User: The target is a PIN domain-containing protein from Verrucomicrobiota, possibly just one domain of it, and the binder is an antibody Fv.

Target: MVCVIDTNVLLSGLRSRQGASFQLIEHASRGRLVPVVTVPLVLEYEDVLSRPGLLPHLTASDIRGFIDWWVSMAQVHAIHLLWRPHLPDPKDDMMLEAALAAGSCTIVTFNLRHFRGSRSLGITAITPQTCLQKILHRL

Starting binder: VH: EVQLVESGGGLVKPGGSLKLSCAASGFTFSSHIHSWVRQTPEKRLEWVAMILVFLGEEYYPDSVKGRFTISRDNAKNTLYLQMSSLRSEDTAMYYCARYKSRGRLAYWGQGTLVTVSA VL: DIQMTQSPASQSASLGESVTITCLASQTLNNKLAWYQQKPGKSPQLLIYAASKLYDGVPSRFSGSGSGTKFSFKISSLQAEDFVSYYCQQYRAFPGTFGGGTKLEIK

Modelled complex:
């Protein structure tokens, strides 16, 4: 399953081993989920995941190691378009751009309402729980 | 400069145990993906253990699961492979190996030989 | 696990010739495939990653191509030091599995 992963989904998975978000990260390690990234999205991951107090059990070096690993498994796409969709939250533009660059793949996010405008571009947003159920049905 | 040096190999009887060490220099051990890869006498390369430090996850193939345990000591910059219930098919050259970032670099030690024989 | 089938297992060639080694994957890798060289008594050394990108310091006579499930590794104008063993490895998914290897021998 090829998808763009919202930064907050990665954050949730790194904070707790008990939820769907951690299980998605684990399925990515086994090739069952293929992340999509772009340079702006990777920079967003670096910025958010390194903020003080969010991941107190991980060092800055650990967070860099995770992002490097995530990118090593991902499809990396360049941004070729000069226009941007203008969603209410600017970070959501980065995820939508990444999904467009990958040929309109799925976005995995907790914030489905932030992406309701993306349907006009052929892009579907789903929760980590829904994504996990789709992966498990295909096993 | 990154260097990986394995030690602890030797001759051991079937059913025995052995602990391999990999001393690392030139990088911080806690931030990386660490692995053990073995090369059989037939020259096949097989991974046998991997740890993703940032997830706290250890991975093993079925052939060694329950018998081998990867671990690390960050203060000593050392990776370990604890092997138990050794079998003749575990005879191999054992390497520690590491990717540094984004698939561009792979560092391998020189290997330590493990021979399992009656 | 993703199975890697490497062929041929051995290949004879003369200096200055070209050879091609093939790896087939049981699942699509996109471009997450690496090629290694192993000299006798030494550990494997990375030559190519992302299917086709030369690692720093690797001579241009080495090349890689392919995507999906079929990948090729080519050595053009064989040098004496090239008559050693070669392995592919997928890194799309854990475990990162290896091909069976190819021993290149001088005729």
């Amino acid at each position: 399953m090829v998808c763009v992963i919202d930064t907050n989904v990665l954050l949730s998975g790194l904070r707790s081993r008990q939820g769907a978000s951690f299980q998605l990260i684990e399925h990515a390690s086994r090739g069952r989920l293929v992340p999509v990234v772009t340079v702006p999205l990777v920079l967003e991951y670096e910025d958010v995941l390194s903020r003080p107090g969010l991941l107190p059990h991980l060092t800055a070096s650990d967070i860099r190691g995770f992002i490097d690993w995530w990118v090593s498994m991902a499809q990396v796409h360049a941004i070729h378009l000069l226009w941007r969709p203008h969603l209410p939250d600017p970070k959501d533009d980065m995820m939508l751009e990444a999904a467009l660059a990958a040929g309109s793949c799925t976005i995995v996010t907790f914030n489905l309402r932030h992406f309701r405008g993306s349907r006009s571009l052929g892009i579907t947003a789903i929760t980590p729980q829904t994504c996990l159920q789709k992966i498990l049905h295909r096993l | 400069e990154v260097q990986l040096v394995e030690s602890g190999g030797g001759l051991v009887k079937p059913g025995g145990s052995l602990k391999l060490s990999c001393a690392a220099s030139g990088f911080t051990f806690s931030s990386h993906i660490h692995s053990w890869v073995r090369q059989t006498p037939e020259k096949r390369l097989e991974w046998v253990a991997m740890i993703l430090v940032f997830l706290g996850e250890e991975y093993y193939p079925d052939s060694v699961k329950g018998r081998f345990t990867i671990s690390r000591d960050n203060a000593k910059n050392t990776l370990y492979l604890q092997m138990s219930s050794l079998r003749s098919e575990d005879t191999a050259m054992y390497y520690c190996a590491r990717y540094k970032s984004r698939g561009r670099l792979a560092y391998w030690g020189q290997g330590t030989l493990v021979t399992v024989s009656a | 696990d993703i199975q890697m089938t490497q062929s041929p297992a051995s290949q004879s060639a003369s200096l200055g010739e070209s050879v091609t080694i093939t790896c087939l994957a049981s699942q699509t890798l996109n471009n997450k495939l690496a090629w290694y060289q192993q000299k006798p008594g030494k550990s494997p050394q990375l030559l190519i990653y992302a299917a086709s990108k030369l690692y720093d310091g690797v001579p241009s006579r080495f090349s890689g191509s392919g995507s999906g499930t079929k990948f090729s590794f080519k050595i053009s104008s064989l040098q004496a030091e090239d008559f050693v063993s070669y392995y592919c490895q997928q890194y799309r998914a854990f475990p990162g599995t290896f091909g069976g290897g190819t021993k290149l021998e001088i005729k």

Where is the site?

Advisor: It is a mostly helical surface that includes Phe22, Ile25, Phe66 and Trp69, along with charged residues such as Arg17, Glu26, Arg30 and Asp68. Target residues carry no prefix, while H: and L: mark the binder's heavy and light chains, each numbered sequentially. All structures and binding effects here are computed predictions, not measurements.

User: The first candidate combines H:p.Gly56Tyr and H:p.Arg102Lys. How do they affect the bound state?

Advisor: It is predicted to be strongly destabilised. In the starting design, H:Gly56 grazes Arg17, and H:Arg102 forms salt bridges with Glu46 and Asp68. The candidate has no reliable pose, and neither edit can be singled out.

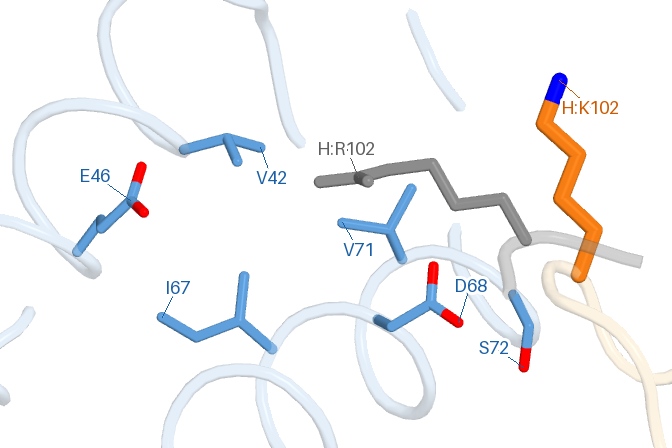
H:p.Arg102Lys near Glu46, Asp68 and Val71, with the old side chain gray, the new one orange and target residues blue. Throughout, dashed lines are the polar contacts of just the one model drawn; only those that persist from model to model count as bonds in the text.

User: How does H:p.Gly56Asn rank against the starting design?

Advisor: About level in predicted binding, so it is not kept. This CDR-H2 position gains a backbone hydrogen bond to Arg17, while contacts elsewhere come and go. Glycine does not appear essential here.

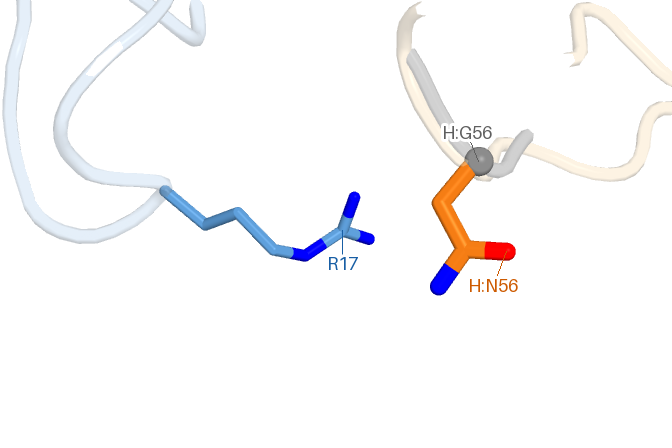
H:p.Gly56Asn beside Arg17.

User: Is the L:p.Ala93Gly candidate worse at binding?

Advisor: No, it is predicted to be better, and becomes the current lead. The alanine in CDR-L3 rests against Arg30, whereas glycine only brushes Ser29, Arg30, Gly31 and Met73. Losing the methyl group may let the loop settle more comfortably, although L:Phe94 gives up some packing.

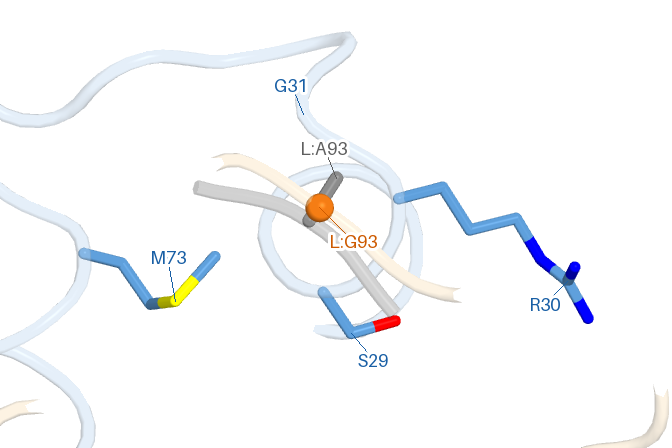
L:p.Ala93Gly with Ser29, Arg30, Gly31 and Met73.

User: Does L:p.Phe94Met hurt binding?

Advisor: No, predicted binding is essentially unchanged, and the phenylalanine stays. Both residues make a backbone-to-backbone hydrogen bond with Ser29, which needs no particular side chain. Methionine also leans on Ser29, to no evident benefit.

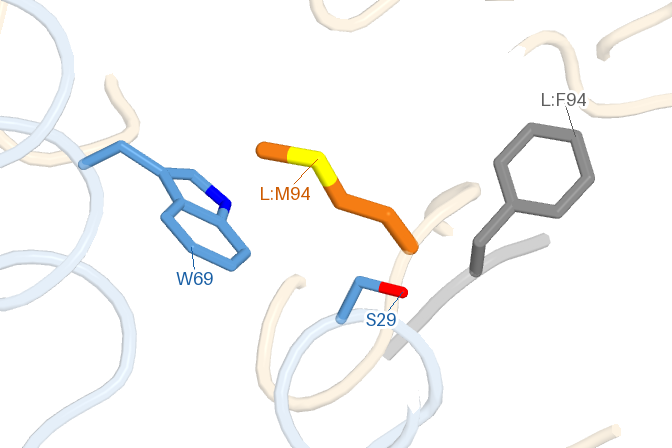
L:p.Phe94Met near Ser29 and Trp69.

User: Following L:p.Gly93Tyr, how does the binder compare with the current lead?

Advisor: It is predicted to bind worse. Tyrosine presses against Arg30 and Gly31, but H:Ile33 loses Trp69 and L:Lys32 loses its hydrogen bond to the Ser72 backbone. Since glycine also beats alanine, space here is probably tight.

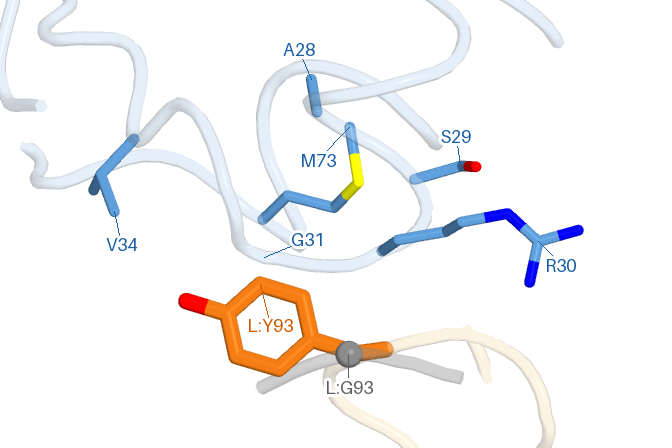
L:p.Gly93Tyr near Arg30, Gly31 and Met73.

User: What does H:p.Phe54Arg do to the bound state?

Advisor: It greatly destabilises the modelled complex, leaving no dependable pose. The phenylalanine in CDR-H2 lies against Gly65, Phe66 and Trp69. That nonpolar patch suits an aromatic ring and probably offers little compensation for burying a charge.

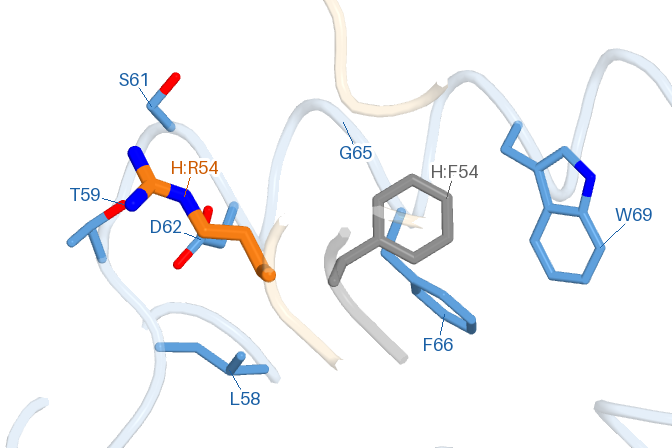
H:p.Phe54Arg laid onto the earlier design's pose, near Gly65, Phe66 and Trp69.

User: Where does H:p.Glu57Tyr rank?

Advisor: Below the current lead in predicted binding. The glutamate forms a salt bridge with Arg17 and touches Phe22, though it sits near the like-charged Glu26. Tyrosine hydrogen-bonds to Glu26 and rests against it, but this apparently cannot replace the salt bridge.

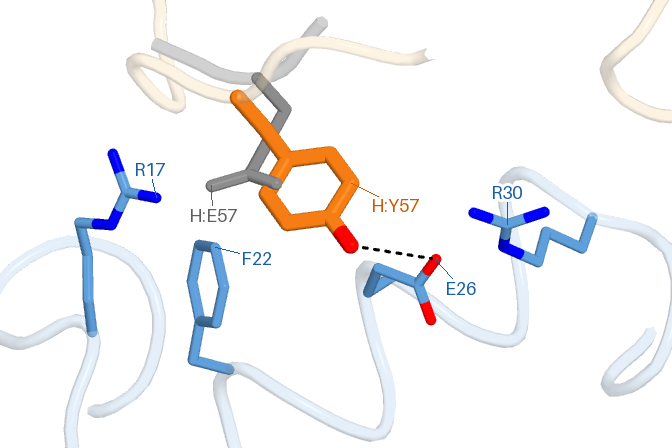
H:p.Glu57Tyr with Arg17, Phe22 and Glu26.

User: Is H:p.Tyr59Leu a weaker binder than the current lead?

Advisor: No, it is predicted to be stronger, and takes over as the current lead. The tyrosine in CDR-H2 contacts Glu26, Ser29 and Arg30 and hydrogen-bonds to Ser29, while leucine merely skims Ser29 and Arg30. The contacts do not explain the gain, though a smaller side chain may fit more easily.

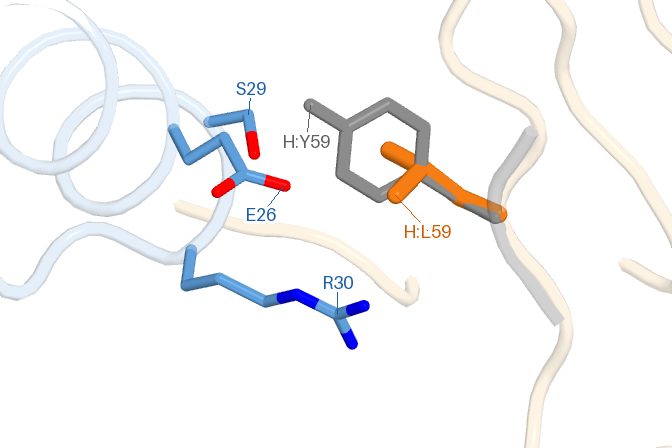
H:p.Tyr59Leu with Glu26, Ser29 and Arg30.

User: Does L:p.Arg92Phe harm binding?

Advisor: Yes, the predicted loss is large. The arginine in CDR-L3 hydrogen-bonds to the Gly31 backbone, whereas phenylalanine only lies against Gly31 and Val34. H:His32 also loses its hold on Ser61 and Asp62, suggesting that the polar link helps seat the whole binder.

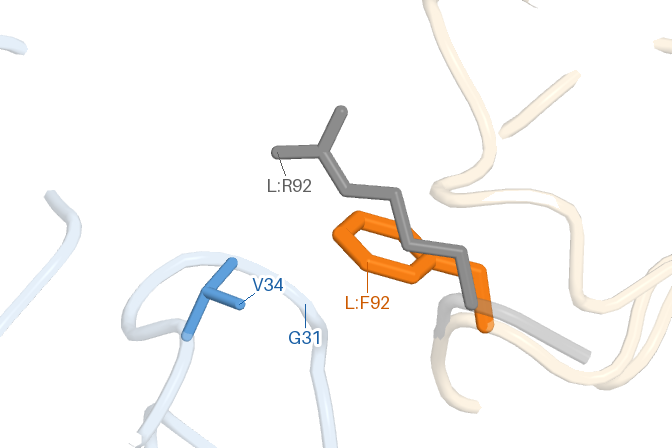
L:p.Arg92Phe beside Gly31 and Val34.

User: With H:p.Leu55Tyr, how does binding compare?

Advisor: It is predicted to be far worse, with no trustworthy pose. The leucine nestles among Ile25, Phe66 and Trp69, and its backbone hydrogen-bonds to Arg17. Tyrosine is probably too long and rigid for that hollow.

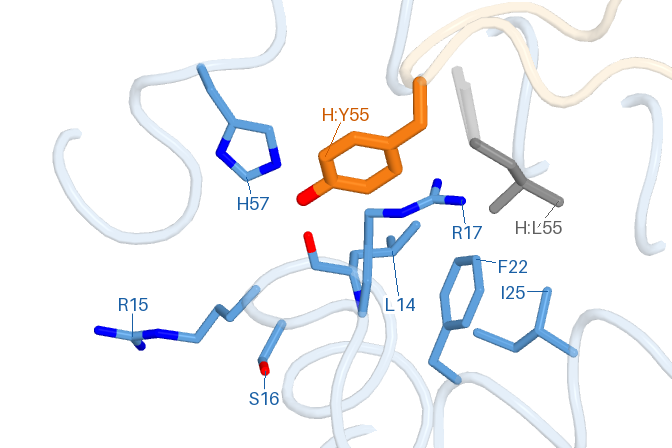
H:p.Leu55Tyr laid onto the earlier design's pose, near Leu14, Arg17, Phe22 and Ile25.

User: How would you characterise the impact of H:p.Ser101Asn on the bound state?

Advisor: It is strongly destabilising in the prediction. Both serine and asparagine make only glancing contact with Asp68 from CDR-H3, so the local contacts offer no explanation. H:His32 does lose Ser61 and Asp62, which may reflect a shift in the loops.

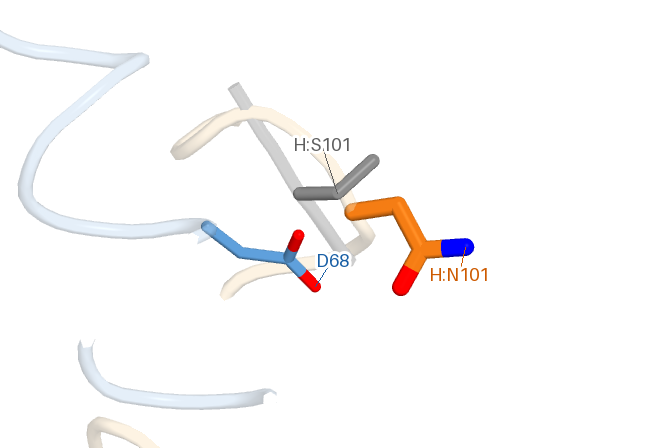
H:p.Ser101Asn beside Asp68.

User: How should H:p.Leu59Arg be ranked?

Advisor: Its predicted binding falls below the current lead's. Arginine replaces leucine's light touch with a salt bridge to Glu26 and a hydrogen bond to Ser29, but comes close to the like-charged Arg30. H:Leu52 loses Trp69 and H:Leu55 loses Phe66, so repulsion and disturbed packing may outweigh the new bonds.

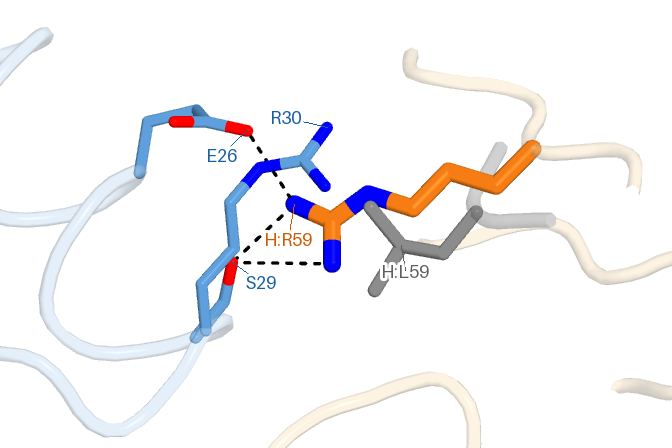
H:p.Leu59Arg with Glu26, Ser29 and Arg30.

User: Does a candidate with H:p.Ser30Glu and L:p.Tyr55Asn bind worse than the current lead?

Advisor: No, it is predicted to bind better, so both edits enter the current lead. H:Glu30 in CDR-H1 grazes Ser61 just as the serine does, and neither residue at L:55 in CDR-L2 touches the target steadily. The contacts leave the gain unexplained, and neither edit can be credited alone.

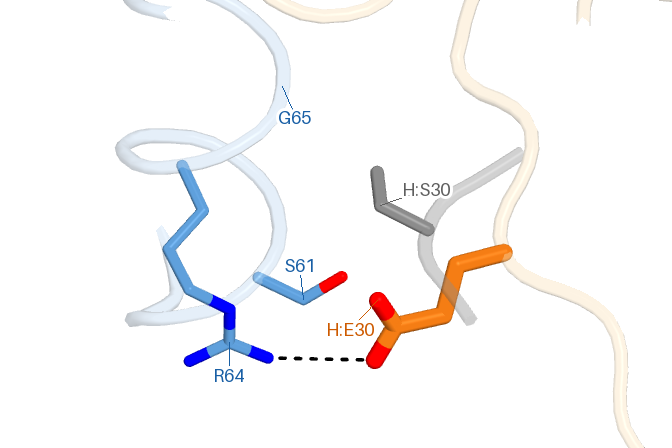
H:p.Ser30Glu near Ser61, Arg64 and Gly65.

User: Does H:p.Ser31Gly hurt binding?

Advisor: No, predicted binding stays about the same, and the edit is not kept. In the current lead, this CDR-H1 serine has no steady target contact. Glycine gains a backbone hydrogen bond to Asp62 while H:His32 loses its own, which looks like an even trade.

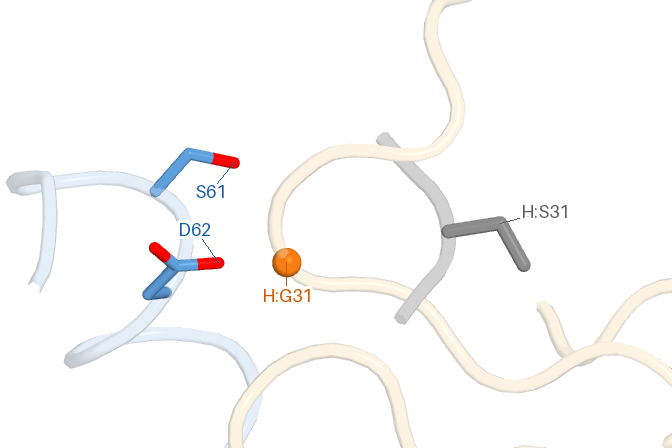
H:p.Ser31Gly near Ser61 and Asp62, with the old binder laid onto the new pose.

User: After H:p.Leu59Glu, how does the binder compare?

Advisor: It is predicted to bind far worse. Like leucine, glutamate only skims Ser29 and Arg30, so the contacts say little. It forms no salt bridge with Arg30, and an unpaired negative charge near Glu26 may be costly.

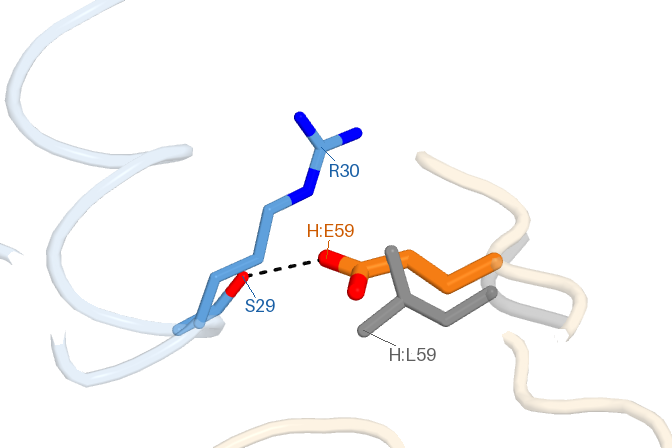
H:p.Leu59Glu beside Ser29 and Arg30.

User: What happens to the bound state with H:p.Leu59Tyr and L:p.Phe94Val?

Advisor: It is predicted to be much less stable. Tyrosine reaches further than leucine, hydrogen-bonding to Glu26 and Ser29 and touching Arg30, while H:Glu57 loses contact with Glu26. Valine keeps the backbone bond to Ser29. This candidate alone cannot apportion the loss.

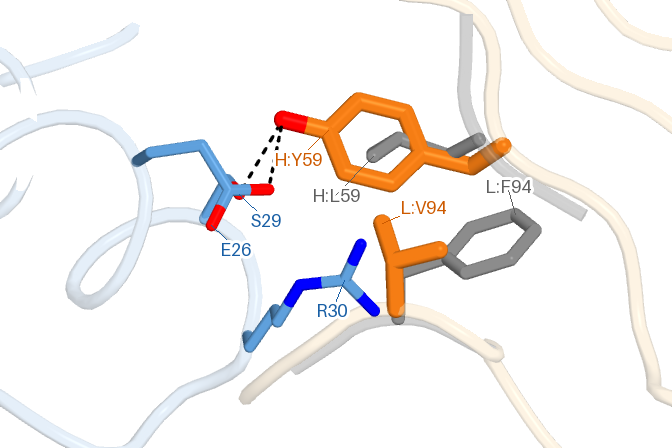
H:p.Leu59Tyr and L:p.Phe94Val with Glu26, Ser29 and Arg30.

User: How does H:p.Leu59Tyr rank by itself?

Advisor: Far below the current lead in predicted binding. Tyrosine hydrogen-bonds to Ser29 and lies against Arg30, but H:Leu55 loses Phe66 and H:Glu57 loses Glu26, so its bulk may displace CDR-H2. This edit is enough for a large loss, leaving the valine's effect unresolved.

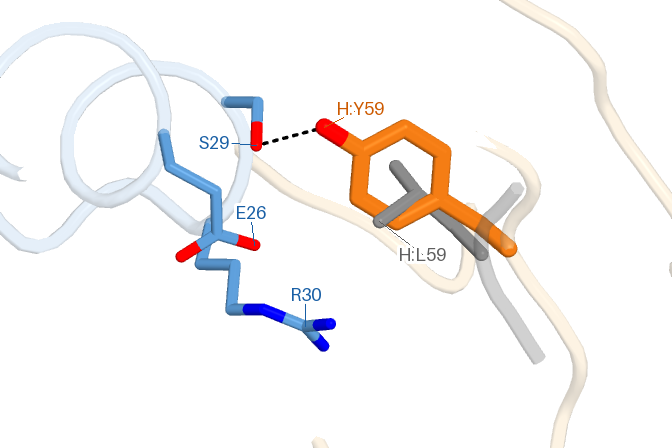
H:p.Leu59Tyr with Glu26, Ser29 and Arg30.

User: Which design is best overall?

Advisor: The one carrying H:p.Ser30Glu, H:p.Tyr59Leu, L:p.Tyr55Asn and L:p.Ala93Gly. It is predicted to bind far better than the start, with a confidently modelled interface.

Final binder: VH: EVQLVESGGGLVKPGGSLKLSCAASGFTFESHIHSWVRQTPEKRLEWVAMILVFLGEELYPDSVKGRFTISRDNAKNTLYLQMSSLRSEDTAMYYCARYKSRGRLAYWGQGTLVTVSA VL: DIQMTQSPASQSASLGESVTITCLASQTLNNKLAWYQQKPGKSPQLLIYAASKLNDGVPSRFSGSGSGTKFSFKISSLQAEDFVSYYCQQYRGFPGTFGGGTKLEIK

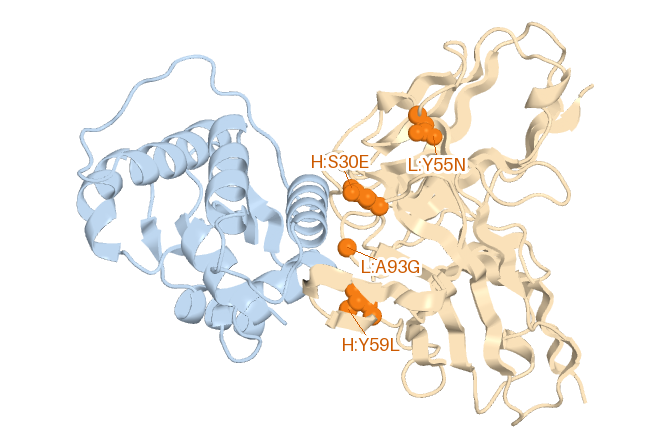
The whole final complex, with the target pale blue, the binder pale orange and side chains that differ from the start as orange spheres.

User: What does this target want from a binder?

Advisor: The predictions favor a nonpolar core, with H:Phe54 and H:Leu55 covering the patch around Phe66 and Trp69, and H:Ile33 and H:Leu52 also meeting Trp69. Around it they favor polar anchors, notably an acid at H:57 for Arg17 and arginine at L:92 for the Gly31 backbone. H:His32 bonds to Ser61 and Asp62, H:Arg102 to Asp68, and L:Lys32 to the Ser72 and Ala74 backbone, though none is tested alone. L:94 reaches Ser29 through its backbone and accepts phenylalanine or methionine.

Facing Ser29 and Arg30, the predictions favor glycine at L:93 and a compact, uncharged leucine at H:59, even at the cost of contacts. They also favor keeping serine at H:101. They disfavor arginine at H:54, tyrosine at H:55, H:57 or L:93, phenylalanine at L:92, and a charge or tyrosine at H:59.